# Mutating an antibody against a Lactiplantibacillus cupin

The target was a cupin type-2 domain-containing protein from Lactiplantibacillus.

Target sequence: MAVTKIDLKTTMNYQEHAITSKSFARKLGIELPFAMYAMAAGESISAEQSTLTRLFEVVDGTLTVRLATETDQEVHAGEMLVVPAHTVHTLVAEQPCQFIQLETK

Starting antibody Fv, with its heavy (HC) and light (LC) chains each numbered sequentially: VH: QVQLVQSGAEVKKPGSSVKVSCKASGYTSDNYGMSWVRQAPGQGLEYLGIIYSVTDTANYNEKFKGRVTITADKSTSTAYMELSSLRSEDTAVYYCARQNFSHGPGGKNEEVWGQGTMVTVSS VL: DVVMTQSPLSLPVTLGQPASISCRSSQSVYFSKGINLLYWFQQRPGQSPRRLIYEASNRDSGVPDRFSGSGSGTDFTLKISRVEAEDVGVYYCMQTLKDPYTFGQGTKLEIK

Here is the predicted structure of the unmutated complex.
């Protein structure tokens, strides 16, 4: 595999009333999920969970992570949230945001 | 409106594999889950697993002990479920079902089911 | 696995009368912010399942308002205010809080 640089600030474009995404795992020969998302204001991703640990690194804006019976976690640009395996979560963009989602053991 | 069309009925021998396809047509979102559910003749519904379109990751019902593989091909809007090491107990109608996960302004929480694929496992 | 138990399993009903189906989960399916990850499906004879209710109480688009869902935590109910002939079929509850997703065993609704 070639050494690859990804420009996080220019990789994603927002789309009005939409969530755009780009997966990098297969293209880079990475076994585990590696994707970027751009969420327009008001968008959300329904409650889901993974068998792996999820790492959310916010690149732009603020990502709200809703968790079971707990206060929502706000993740600001430059911050990362670690969500353990088998933890149901909902992702909410009250304002536009972009983030990286990685999964690992 | 999204429609799901599944591949045709299959007759298989024990120990072989089957791969069922589920093609989406019409309006489609890129952020969805595609679930697979089966129903043995005269029986209830049994969940097999789901693939999440954005992450291309699947969660499986552990009951199937790694016999199930769920994949998707975004370029053809088609999801696949492969069940290996078939047993007579796997005789069932296999359904795909799609749910949009994105819930923005004007979006709808929709769920659509395929027509079902009969898989018969017999000697 | 979360076990979903439906009651009754067979439900004969006179046309125009109400019907009520109970679903109990072995664990709470409450997620957050008043949301329970509990769903109701209808399967008419010879047809694919159709989702009626999402998140315990919200009707899907195109579902008649005679269908309603209620409950929280471990106890849920699907009600049909006035049963019509087209309502014949099997009804399933399902939870999605814990993997694997699990269905109740089904309630067969029949017209007397």

All structures and binding changes described here were computed predictions, not laboratory observations.

## HC CDR1 and the target's Ser46–Glu48 loop

In simulations of the complex, the HC G33R mutant was predicted to bind far more favorably than the starting design. Glycine had made no steady target contact, whereas arginine hydrogen-bonded to the backbone and side chain of target Ser46 and formed a salt bridge with Glu48. HC Asn31 also gained hydrogen bonds to target Ile19 and Ser21. A long, positive side chain apparently suited this acidic loop. The mutant became the baseline, the best design so far, on which further mutations were made.

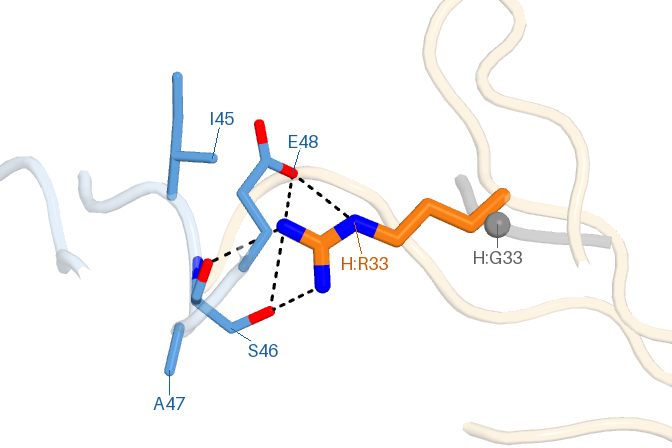
HC G33R beside target Ser46 and Glu48, with the old residue in gray, the new one in orange and target residues in blue. In every panel, a dashed line is a polar contact in that particular model; the discussion ignores those that don't recur across predictions.

## Around HC CDR3 and CDR2

With HC H103R introduced, binding was predicted to stay about the same. Arginine kept the backbone-to-backbone hydrogen bond from this CDR3 position to target Ser44 but lost histidine's contacts with Ser46. Those contacts seemed dispensable, and the baseline stood.

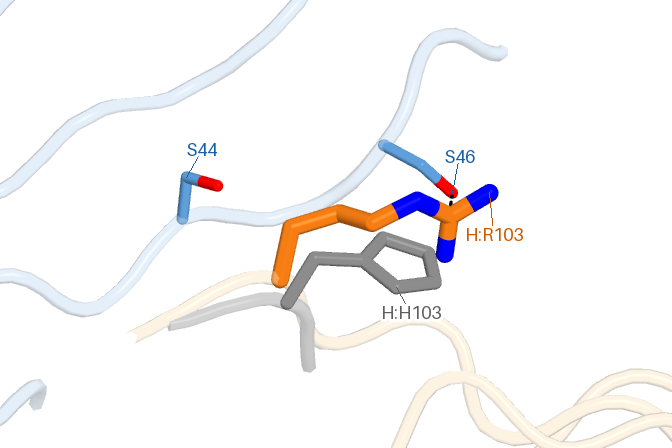
HC H103R with target Ser44 and Ser46.

In silico, the affinity of the HC N59T mutant was on par with the baseline. In CDR2, asparagine had only grazed target Thr51, while threonine packed against it. The closer fit apparently added little, and asparagine was retained.

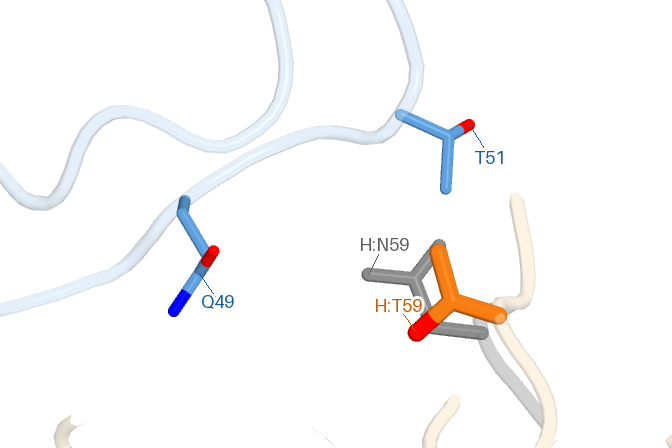
HC N59T near target Gln49 and Thr51.

Changing HC CDR3 by P105N had no net effect on computed binding. Proline had rested on target Gly42, whereas asparagine just brushed His17 and Glu43. Nearby, HC Ser102 gained a hydrogen bond to the backbone of target Ser44. This looked like an even trade and was not kept.

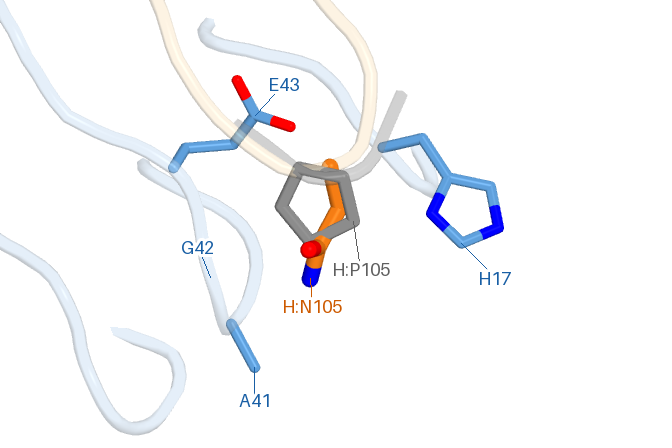
HC P105N near target His17, Gly42 and Glu43.

## The CDR3 loops and LC CDR1

The modelled HC F101Y + HC H103R + LC L97V mutant bound more favorably than the baseline. HC Tyr101 lay against target Ile45, as phenylalanine had, but no longer against Tyr37. HC Arg103 exchanged histidine's bonds to target Ser44 and Ser46 for one from its backbone to Glu43. In LC CDR3, Val97 kept a backbone hydrogen bond to target Gln49 but lost leucine's contact with Val88. These contacts did not explain the gain, and no single mutation could be credited. All three entered the baseline.

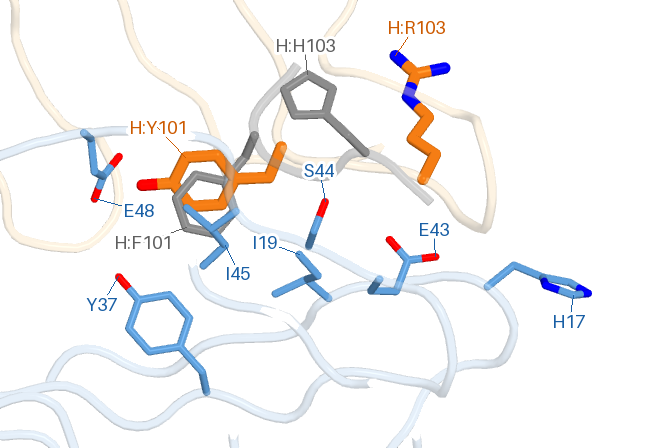
HC F101Y + HC H103R with target Tyr37, Glu43, Ser44, Ile45 and Glu48.

When HC T55N + HC Y101W + LC F31L was introduced, predicted binding weakened sharply. In CDR2, HC Asn55 touched target Pro33 as threonine had. HC Trp101 added packing on target Ile19 and Tyr37 and a hydrogen bond to Glu48. In CDR1, LC Phe31 had spanned target Arg66, Leu67, Ala68, Val88 and His89, but leucine reached only Leu67 and Ala68. HC Tyr52, Val54 and Arg103 also lost hydrogen bonds. The losses may together have outweighed the additions, and the set was dropped.

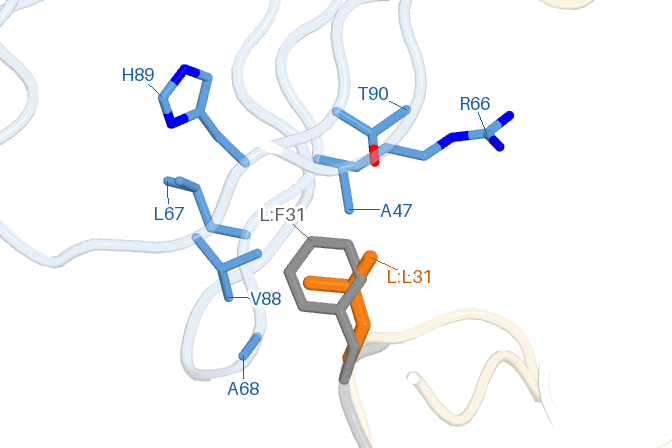
LC F31L among target Arg66, Leu67, Ala68, Val88 and His89.

Tried on the updated baseline, HC P105N again left computed affinity about level. This time neither proline nor asparagine held a steady target contact, which probably explained the indifference. Proline stayed.

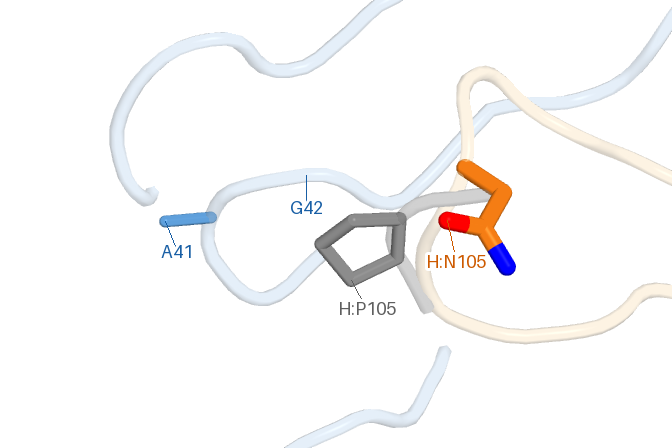
HC P105N near target Ala41 and Gly42.

The binder was next changed by HC T55N + LC F31Q + LC V97S, and a large predicted impairment followed. The original residues had contacted target Pro33, the patch around Leu67 and Val88, and Gln49, respectively. The mutant could not be placed reliably on the target, so its contacts were unknown. Replacing two hydrophobic side chains with polar ones may have hurt, but the cause remained uncertain, and the baseline held.

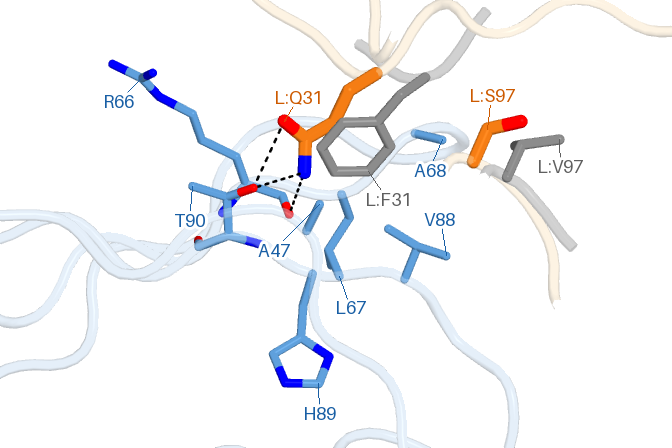
LC F31Q + LC V97S with target Ala47, Arg66, Leu67, Val88 and His89.

The LC F31L single mutant was predicted to bind less favorably than the baseline. Leucine kept target Arg66, Leu67 and Ala68 but lost Val88 and His89. Neighboring contacts shifted too: LC Ser32 gained a hydrogen bond to target Asp72, while LC Tyr30 lost one to target Glu70. Hydrophobicity alone seemed insufficient where a broad, flat ring could span the whole patch, so phenylalanine remained.

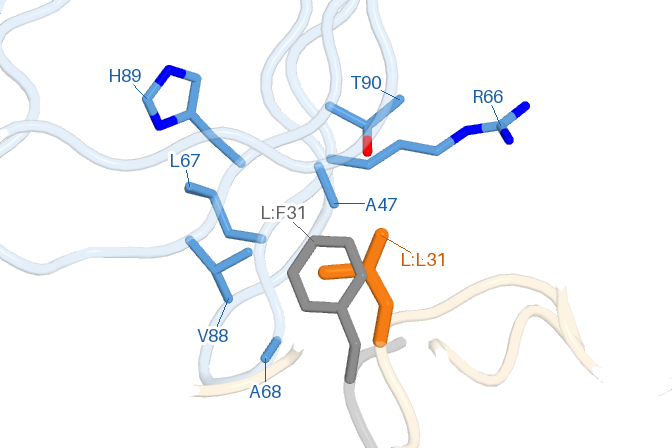
LC F31L facing target Arg66, Leu67, Ala68, Val88 and His89.

## The HC residues around target Glu48 and Ile19

With HC Y52F in place, binding was predicted to improve. This CDR2 ring still packed against target Glu48, but removing the hydroxyl removed a hydrogen bond to the backbone of target Gln49. The contacts alone did not account for the gain. Possibly that bond had not repaid the cost of stripping water from the hydroxyl. HC Phe52 joined the baseline.

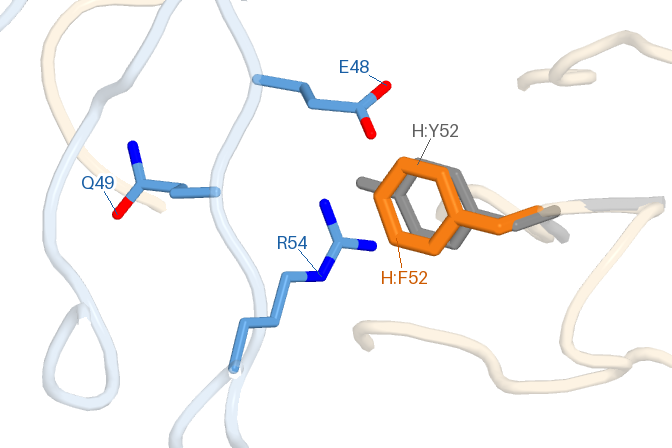
HC Y52F with target Glu48, Gln49 and Arg54.

In silico, the HC S102N mutant's affinity declined relative to the new baseline. Serine in CDR3 had hydrogen-bonded to the backbone of target His17 and Ile19, whereas asparagine merely leaned on Ile19. Its neighbor HC Tyr101 also lost a hydrogen bond that it made to target Glu48 in this baseline. The longer amide probably could not reproduce the small hydroxyl's geometry, and serine stayed.

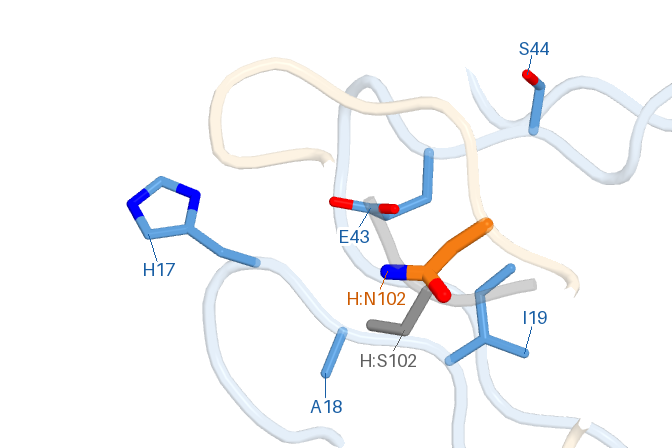
HC S102N beside target His17, Ala18 and Ile19.

Changing the binder by HC Y101W alone impaired modelled binding. Tryptophan kept the contact with target Ile45 and added Ile19 and Tyr37, but lacked tyrosine's hydrogen bond to Glu48. It had made such a bond in the earlier triple mutant, so the larger ring might reach Glu48 only in some settings. Extra packing was apparently not enough, and tyrosine was retained.

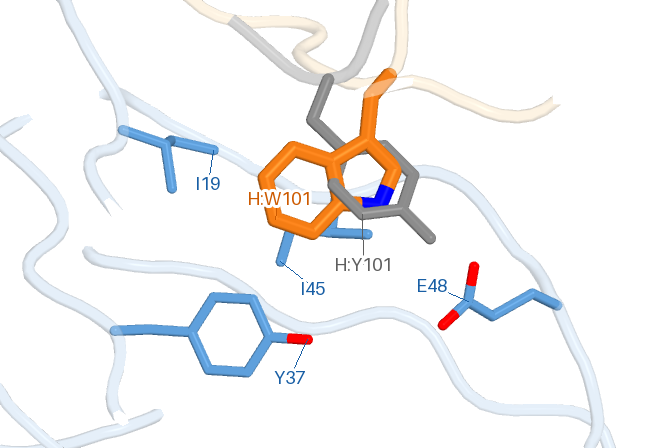
HC Y101W among target Ile19, Tyr37, Ile45 and Glu48.

## The target's Arg66–Asp72 and Ser46–Thr51 stretches

In simulations, the HC N59H + LC S32H + LC E55T mutant was predicted to bind less favorably than the baseline. HC His59 packed on target Ser50 and Thr51 but lost the bond asparagine now made to the Gln49 backbone. LC His32 kept serine's contacts with target Arg66 and Leu67 and added Thr69, Glu70 and Asp72. In CDR2, LC Thr55 lost glutamate's faint touch on target Ser46. Elsewhere, HC Arg33 lost a hydrogen bond to that same serine. Disturbing established contacts may have cost more than the new ones returned, and none of the three was kept.

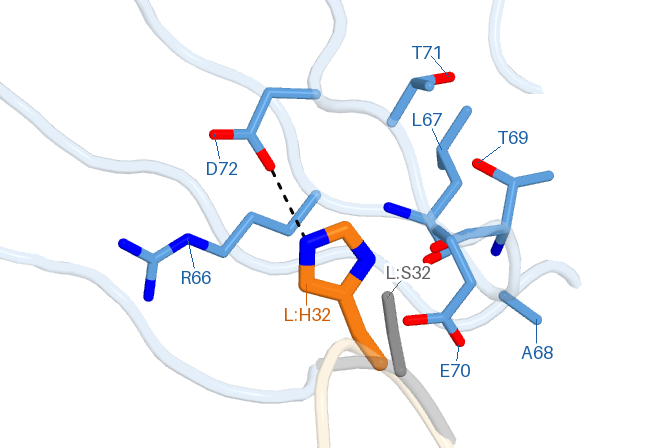
LC S32H along the target stretch from Arg66 to Asp72.

When LC V97L restored the original leucine, predicted binding stayed about the same. Both residues hydrogen-bonded to target Gln49 through their backbone, which likely made them interchangeable, although LC Asp99 lost its packing on that glutamine. The baseline kept valine.

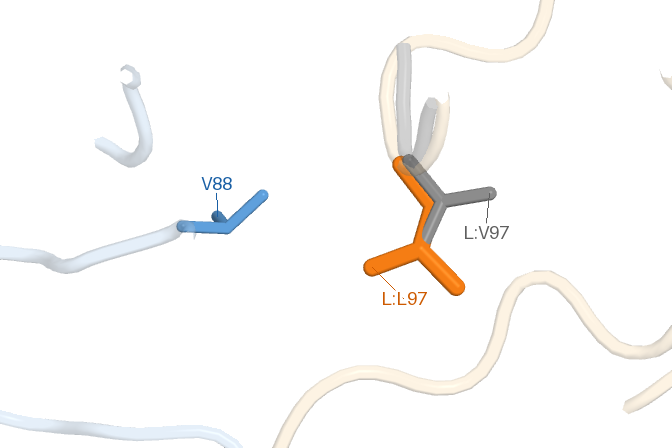
LC V97L near target Val88.

The computed affinity of the HC N31S + HC R33L + LC D99Y mutant fell far below the baseline. HC Ser31 kept the hydrogen bond to target Ser21 but not the one to Ile19. HC Leu33 scarcely reached target Glu48, forfeiting the salt bridge and the bonds to Ser46. LC Tyr99 packed on target Gln49, as aspartate had, and added a bond to its backbone. Losing arginine was a plausible cause, given its earlier effect alone, but this mutant did not separate the three mutations. It was discarded.

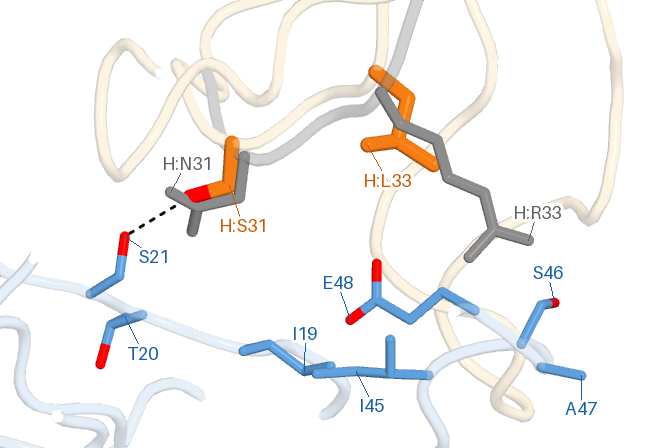
HC N31S + HC R33L with target Ile19, Ser21, Ser46 and Glu48.

## The whole interface

The best design carried HC G33R + HC Y52F + HC F101Y + HC H103R + LC L97V. It was predicted to bind far better than the start, with a confidently modelled interface.

Final sequence: VH: QVQLVQSGAEVKKPGSSVKVSCKASGYTSDNYRMSWVRQAPGQGLEYLGIIFSVTDTANYNEKFKGRVTITADKSTSTAYMELSSLRSEDTAVYYCARQNYSRGPGGKNEEVWGQGTMVTVSS VL: DVVMTQSPLSLPVTLGQPASISCRSSQSVYFSKGINLLYWFQQRPGQSPRRLIYEASNRDSGVPDRFSGSGSGTDFTLKISRVEAEDVGVYYCMQTVKDPYTFGQGTKLEIK

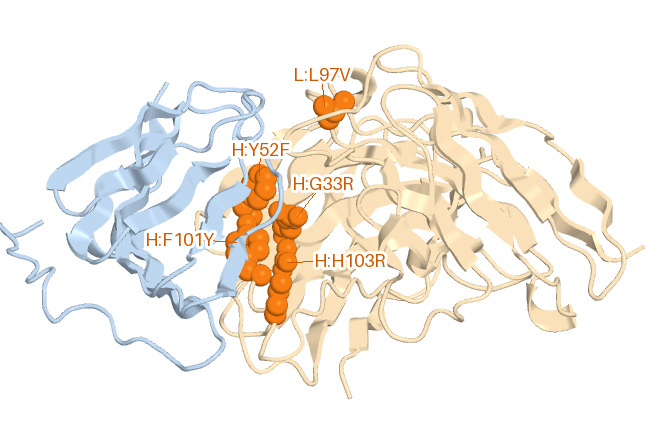
The final complex, with the target in pale blue, the binder in pale orange and side chains that differ from the start as orange spheres.

The predictions favored arginine at HC 33, pairing with target Glu48 and Ser46, and phenylalanine at LC 31, bridging the target's Arg66–Ala68 and Val88–His89 segments. Around target Glu48, they preferred phenylalanine to tyrosine at HC 52 and tyrosine to tryptophan at HC 101. At HC 102, they favored a small serine able to bond to the backbone of target His17 and Ile19.

HC 59, HC 103, HC 105 and LC 97 tolerated the single substitutions tried. The predictions argued against removing the HC 33 charge, replacing the LC 31 ring, or enlarging HC 101 or HC 102 beyond tyrosine and serine, even when the extra bulk brought new packing.